Mutations in a minibinder against a Vibrio DUF4406 protein

Target, a DUF4406 domain-containing protein from Vibrio: MCKTSLTLEDLKQLRKDEGRLTIYISGAMTGHKNFNHSEFFRVEDIIKEAGHIPLNPARNPKGLKYEQYMKLSFSDLFVSNAIVRLSGWMNSKGALAEVFAAHSLGLKIIDER

Starting minibinder, 76 residues: DAVEKYMQSEEFKKTLKYEEQKEGMNQEERDKSFVEFVKENYGLELLKKLLADYEDSEDPEEKQLMEAIKKELEKQ

Modelled complex:
Amino acid sequence: MCKTSLTLEDLKQLRKDEGRLTIYISGAMTGHKNFNHSEFFRVEDIIKEAGHIPLNPARNPKGLKYEQYMKLSFSDLFVSNAIVRLSGWMNSKGALAEVFAAHSLGLKIIDER
Amino acid sequence: DAVEKYMQSEEFKKTLKYEEQKEGMNQEERDKSFVEFVKENYGLELLKKLLADYEDSEDPEEKQLMEAIKKELEKQ
Repeated sequence: MCKTSLTLEDLKQLRKDEGRLTIYISGAMTGHKNFNHSEFFRVEDIIKEAGHIPLNPARNPKGLKYEQYMKLSFSDLFVSNAIVRLSGWMNSKGALAEVFAAHSLGLKIIDER
Repeated sequence: DAVEKYMQSEEFKKTLKYEEQKEGMNQEERDKSFVEFVKENYGLELLKKLLADYEDSEDPEEKQLMEAIKKELEKQ
């Protein structure tokens, strides 16, 4: 009972308890120890396998400015039921803004671990 | 348009300013700044929730941040 937040392990139970959720994946895209493009897709697959709908920002076009990425992210967040916080999100440019917006919107919070 | 409205909001503007300020900081400074930002903009309850979620983390950087949160909560 070390952790009170939901994790990826809870997704199948959530599917049973709450039905299909739309889940945004938030985390660092570059410059982090834990490289991250493949983690977004790994987590996407876990979400799909549990019967949920992932929204994966790693599919966004490259070369956009920060504000453009944030506009895309908020568009997805506003239609999401939940957010997955990838490891390292607290130090990640962009992910922090996404998690705080999700908190303000009252989204369900799910941690990678 | 809800997205355009959010991006003009004081909440988002404060987050952008905070992100800019972090770029010159070392990790200890970033942890302290994170704690103050969350406290000021989202309150002690979010700090308590983060501590509950991450207190037993094995990640050294997360452990260090949780200690900074503990210290702040003890002042209250």

The site spanned a hydrophobic helical face of the target (Met70, Phe74, Phe78, Leu96 and Phe100), a loop from Trp89 to Gly94, and a polar patch around Thr4, Ser5, Arg85 and Asp111. The binder met it with five helices. All structures and outcomes here are model predictions, plausible but not verified by experiment. Each design was made from, and compared with, the best so far, called the parent sequence.

1. p.Leu16Lys, in binder helix 2, ranked far worse. The leucine had rested against target Tyr66, and with lysine the binder could not be placed reliably. A charge was probably a poor substitute at this nonpolar contact.

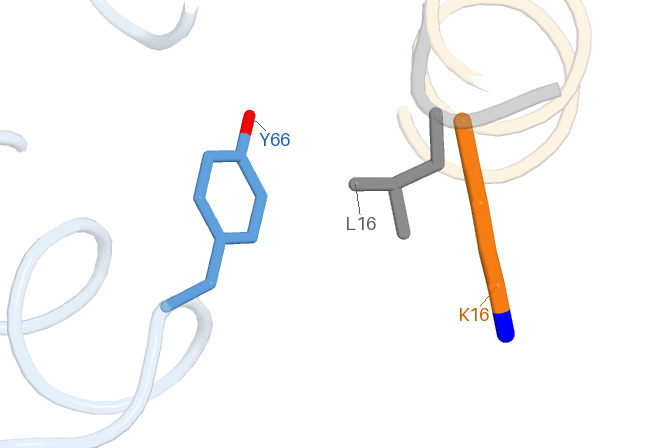
p.Leu16Lys laid onto the parent pose beside target Tyr66, with the old side chain gray, the new one orange and the target blue. The close-ups each come from a single predicted structure, whose polar contacts are dashed; the text goes by what most predictions agree on, which may be fewer bonds.

2. p.Arg30Lys, in helix 3, was predicted to be helpful and was carried forward. The arginine had only grazed target Asn91, and the lysine, also positive, found no lasting partner. The contacts do not explain the gain.

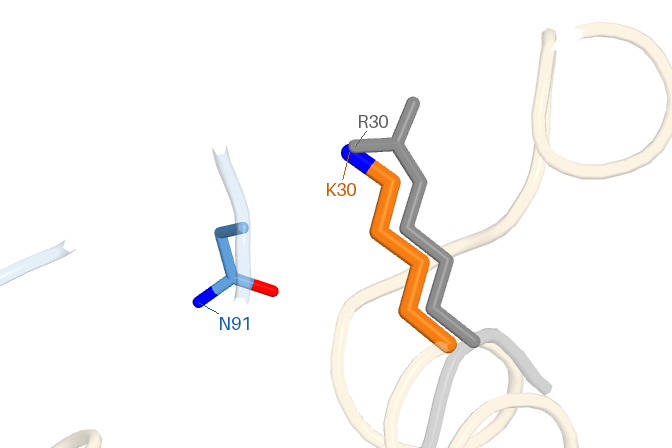
p.Arg30Lys near target Asn91.

3. p.Met7Asp, in helix 1, was predicted to be very harmful. Methionine had lain against target Met70, Lys71 and Phe74, whereas the mutant had no dependable binding mode. A short carboxylate presumably could not fill that space and would be costly to bury.

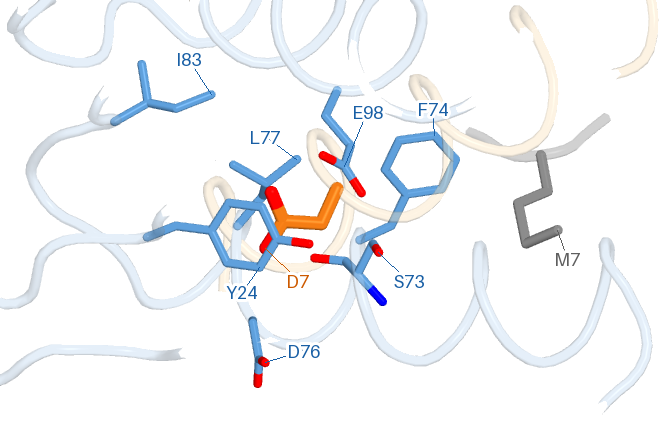
p.Met7Asp laid onto the parent pose, with target residues including Ser73, Phe74, Asp76 and Leu77.

4. p.Glu45Asp, in helix 4, outperformed the parent sequence in silico and was kept. Neither acid engaged the target consistently, and binder Tyr18 lost its packing against target Leu96, so the interface offered no clear reason for the improvement.

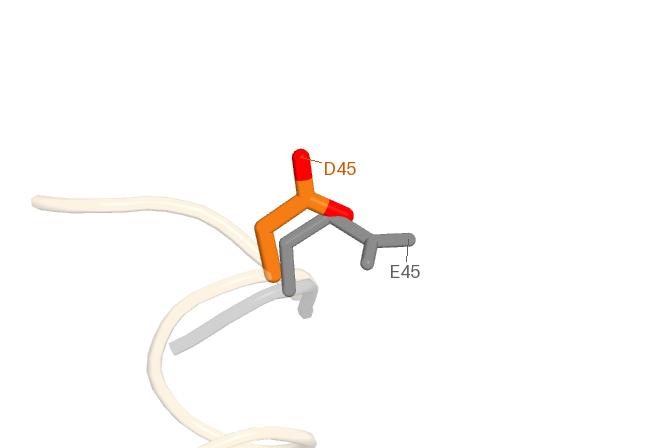
p.Glu45Asp, with no target residue close enough to draw.

5. With p.Glu19Thr, in helix 2, the design was predicted to bind worse. Threonine still touched target Lys93 and added Leu96, but gave up the glutamate's hydrogen bond to Tyr66. Among other losses, binder Gln27 released target Asn91. The position seemed to need a longer polar side chain.

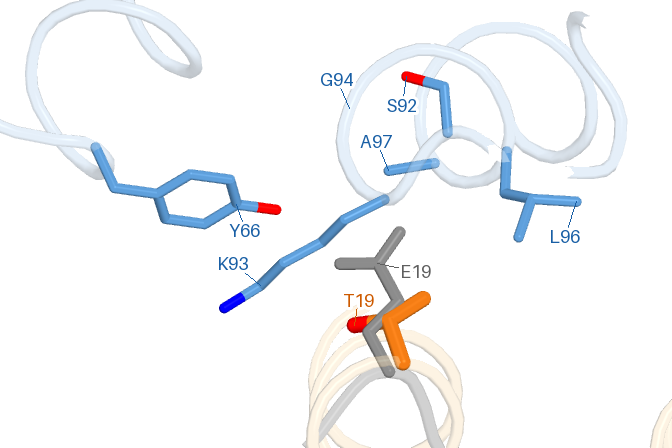
p.Glu19Thr with target Tyr66, Lys93, Leu96 and their neighbors.

6. p.Glu20Asp, also in helix 2, ranked worse. The glutamate had no persistent contact in this parent sequence, and aspartate merely brushed target Lys93, which explains little. Aspartate's lower helix propensity may have mattered at this position.

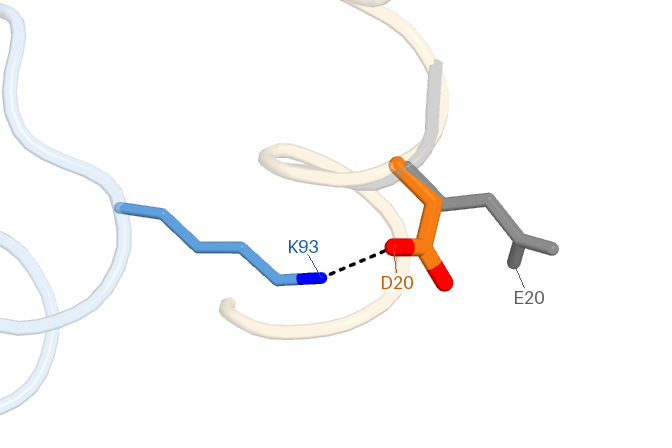
p.Glu20Asp beside target Lys93.

7. p.Tyr54Phe, in helix 4, underperformed severely in silico. Tyrosine had hydrogen-bonded to target Arg85, Trp89 and Asp111 while packing against Arg85, Trp89 and Met90. Removing just the hydroxyl left no convincing docked arrangement, suggesting that its polar network anchored this end of the binder.

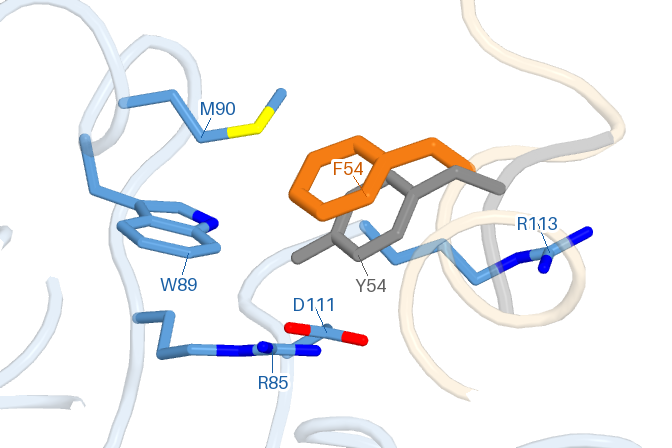
p.Tyr54Phe among target Arg85, Trp89, Met90, Asp111 and Arg113.

8. p.Lys22Arg, in helix 2, was predicted to bind better and joined the parent sequence. Lysine had scarcely reached target Met90 and Leu96. Arginine hydrogen-bonded to the Met90 backbone and to Asn91 and lay against Leu96, probably thanks to its longer reach and donor-rich guanidinium. Binder Glu19 also gained hydrogen bonds to the target backbone at Gly94 and Ala97, although binder Leu16 eased away from target Tyr66.

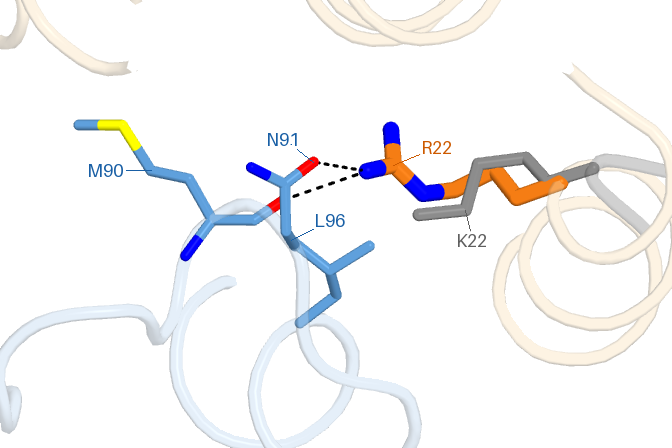
p.Lys22Arg with target Met90, Asn91 and Leu96.

9. p.Tyr6Phe, in helix 1, was predicted to be harmless but brought no gain and was not kept. Either ring sat against target Phe74, Phe78 and Ala101, so the hydroxyl appeared dispensable on this nonpolar surface.

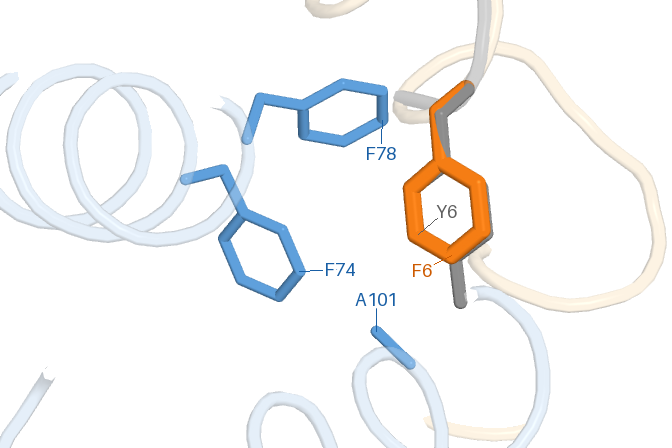
p.Tyr6Phe with target Phe74, Phe78 and Ala101.

10. p.Leu16Phe, in helix 2, ranked worse. Leucine now only skimmed target Tyr66 and Met70. Phenylalanine packed more fully against Tyr66, but binder Asp53 lost its packing with target Thr4 and a hydrogen bond to Ser5. Together with the lysine result, this suggested a preference for a nonpolar residue of moderate size.

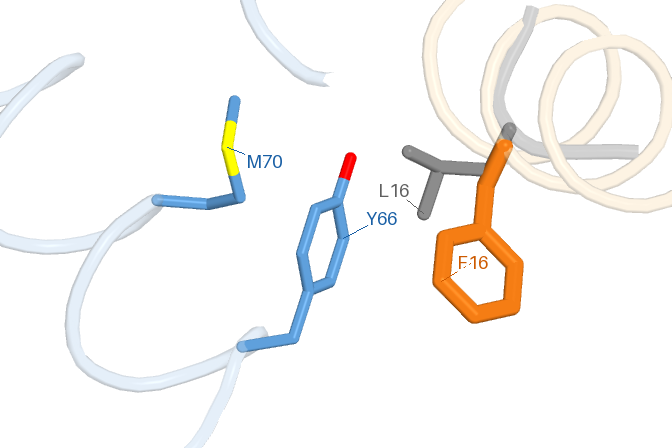
p.Leu16Phe beside target Tyr66 and Met70.

11. With p.Phe12Asp, in helix 2, predicted binding was far worse. The ring had packed against target Met70 and Phe74, and aspartate held neither. The binder shifted, its Ala2 losing target Phe78 and its Val3 losing target Phe74 and Ser75. New contacts along the target loop evidently could not replace this hydrophobic packing.

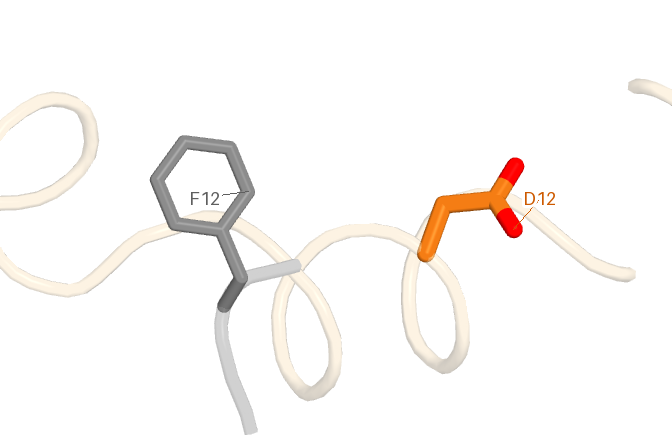
p.Phe12Asp, with the parent binder laid onto the new pose and no target residue near enough to draw.

12. p.Phe37Pro, in helix 3, ranked far worse. Phenylalanine had met target Phe100, and the mutant gave no trustworthy complex. Proline both removes the aromatic ring and tends to break helices, and either effect could have been responsible.

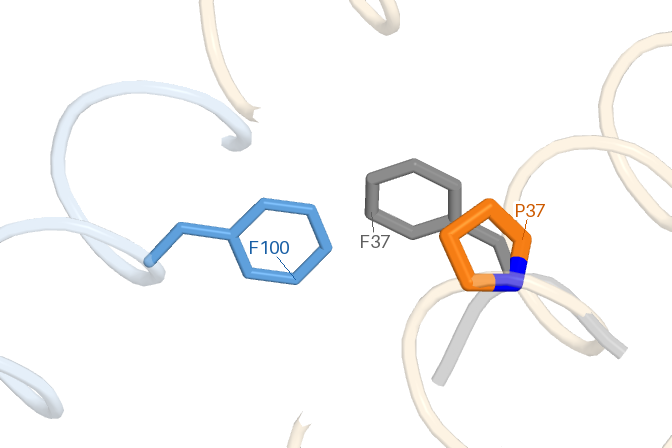
p.Phe37Pro beside target Phe100.

13. p.Asp53Gln, in helix 4, was predicted to be harmful. Aspartate had formed a salt bridge with target Arg85 and hydrogen bonds to Thr4 and Ser5, including their backbone. Glutamine managed only packing against Ser5 and a hydrogen bond to Arg85. Removing the like charge near target Asp111 apparently did not repay those losses.

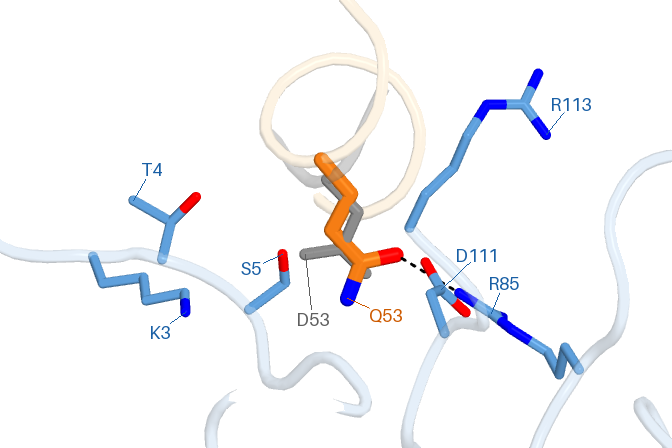
p.Asp53Gln among target Lys3, Thr4, Ser5, Arg85, Asp111 and Arg113.

14. p.Tyr54Val, in helix 4, was predicted to bind far worse. Valine lost the hydrogen bonds to target Arg85, Trp89 and Asp111 and made only glancing contact with Met90 and Arg113. Binder Asp53 also let go of target Thr4. As with phenylalanine, a purely nonpolar side chain seemed inadequate here.

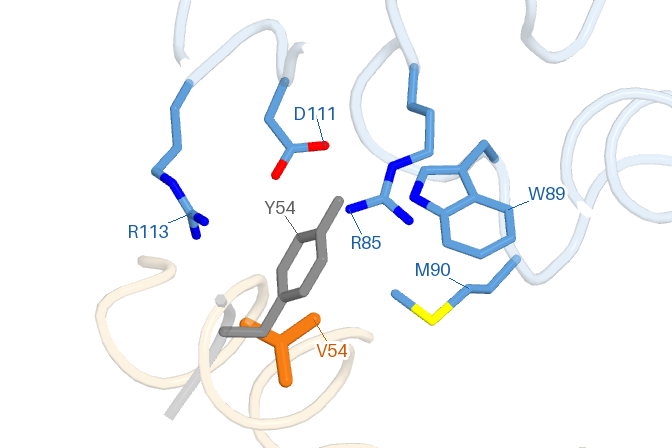
p.Tyr54Val among target Arg85, Trp89, Met90, Asp111 and Arg113.

15. p.Leu46Glu, in helix 4, underperformed in silico. Leucine had packed against target Phe100 and His103, whereas glutamate hardly reached His103. Binder Phe34 also lost target Phe100, and binder Arg22 its bond to the target Met90 backbone. A carboxylate was probably ill suited to this aromatic patch.

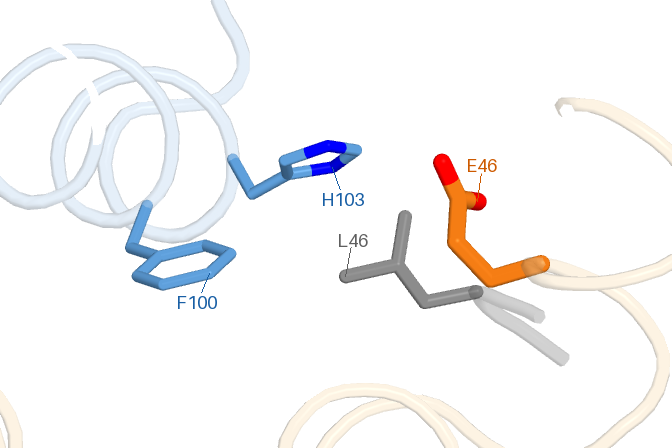
p.Leu46Glu with target Phe100 and His103.

16. p.Leu65Arg, in helix 5, ranked far worse. Both side chains contacted target Met90, but the surroundings changed: binder Asp59 and Glu62 gained hydrogen bonds to target Ser87 and Gly88, respectively, while binder Asp53 lost its hold on target Thr4. Accommodating the long, charged residue may have disturbed that polar network.

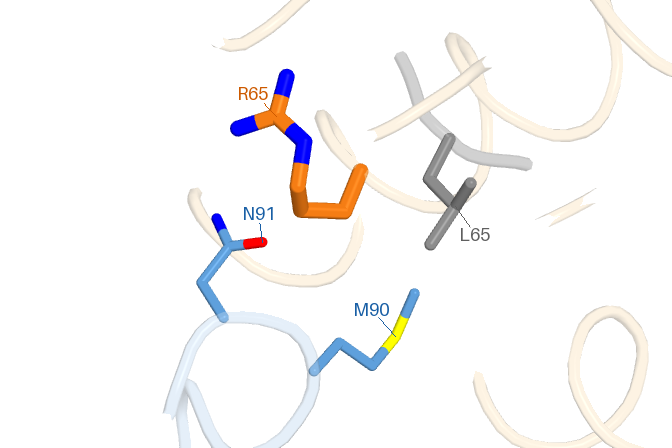
p.Leu65Arg beside target Met90 and Asn91.

17. p.Glu55Gln, in the loop after helix 4, was neutral in silico and was not adopted. A faint contact with target Met1 became a hydrogen bond to its backbone. Chain ends are often mobile, so that bond may have been worth little.

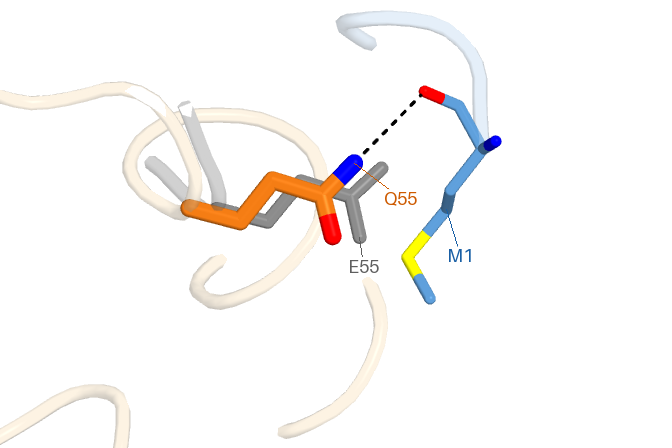
p.Glu55Gln near target Met1.

The best overall was design 8, p.Lys22Arg/p.Arg30Lys/p.Glu45Asp, which ranked far better than the start and had a confidently predicted interface.

Its sequence: DAVEKYMQSEEFKKTLKYEEQREGMNQEEKDKSFVEFVKENYGLDLLKKLLADYEDSEDPEEKQLMEAIKKELEKQ

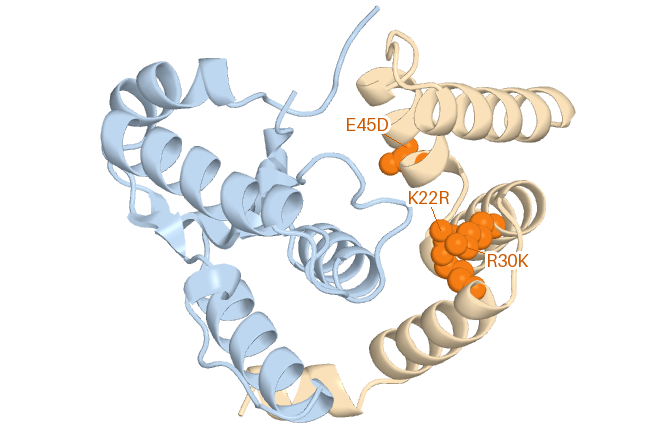
The final complex, with the target pale blue, the binder pale orange and the mutated side chains as orange spheres.

On this target's helical face, the predictions favored nonpolar binder side chains: a tyrosine or phenylalanine at position 6, with Met7 and Phe12, around target Phe74; a medium-sized Leu16 near target Tyr66; and Phe37 and Leu46 against target Phe100. Beside target Met90, leucine was much preferred to arginine at binder position 65.

At the polar patch and loop, they favored well-placed hydrogen bonds: from the binder's Tyr54 hydroxyl to target Arg85, Trp89 and Asp111, from its Asp53 carboxylate to target Thr4, Ser5 and Arg85, and from its long Glu19 and Arg22 to the target backbone. Binder Lys30 and Asp45 were preferred without an evident interface role. The changes to avoid were charges at hydrophobic contacts, extra bulk at position 16, proline at 37, shorter side chains at 19 and 20, and loss of the carboxylate at 53 or the hydroxyl at 54.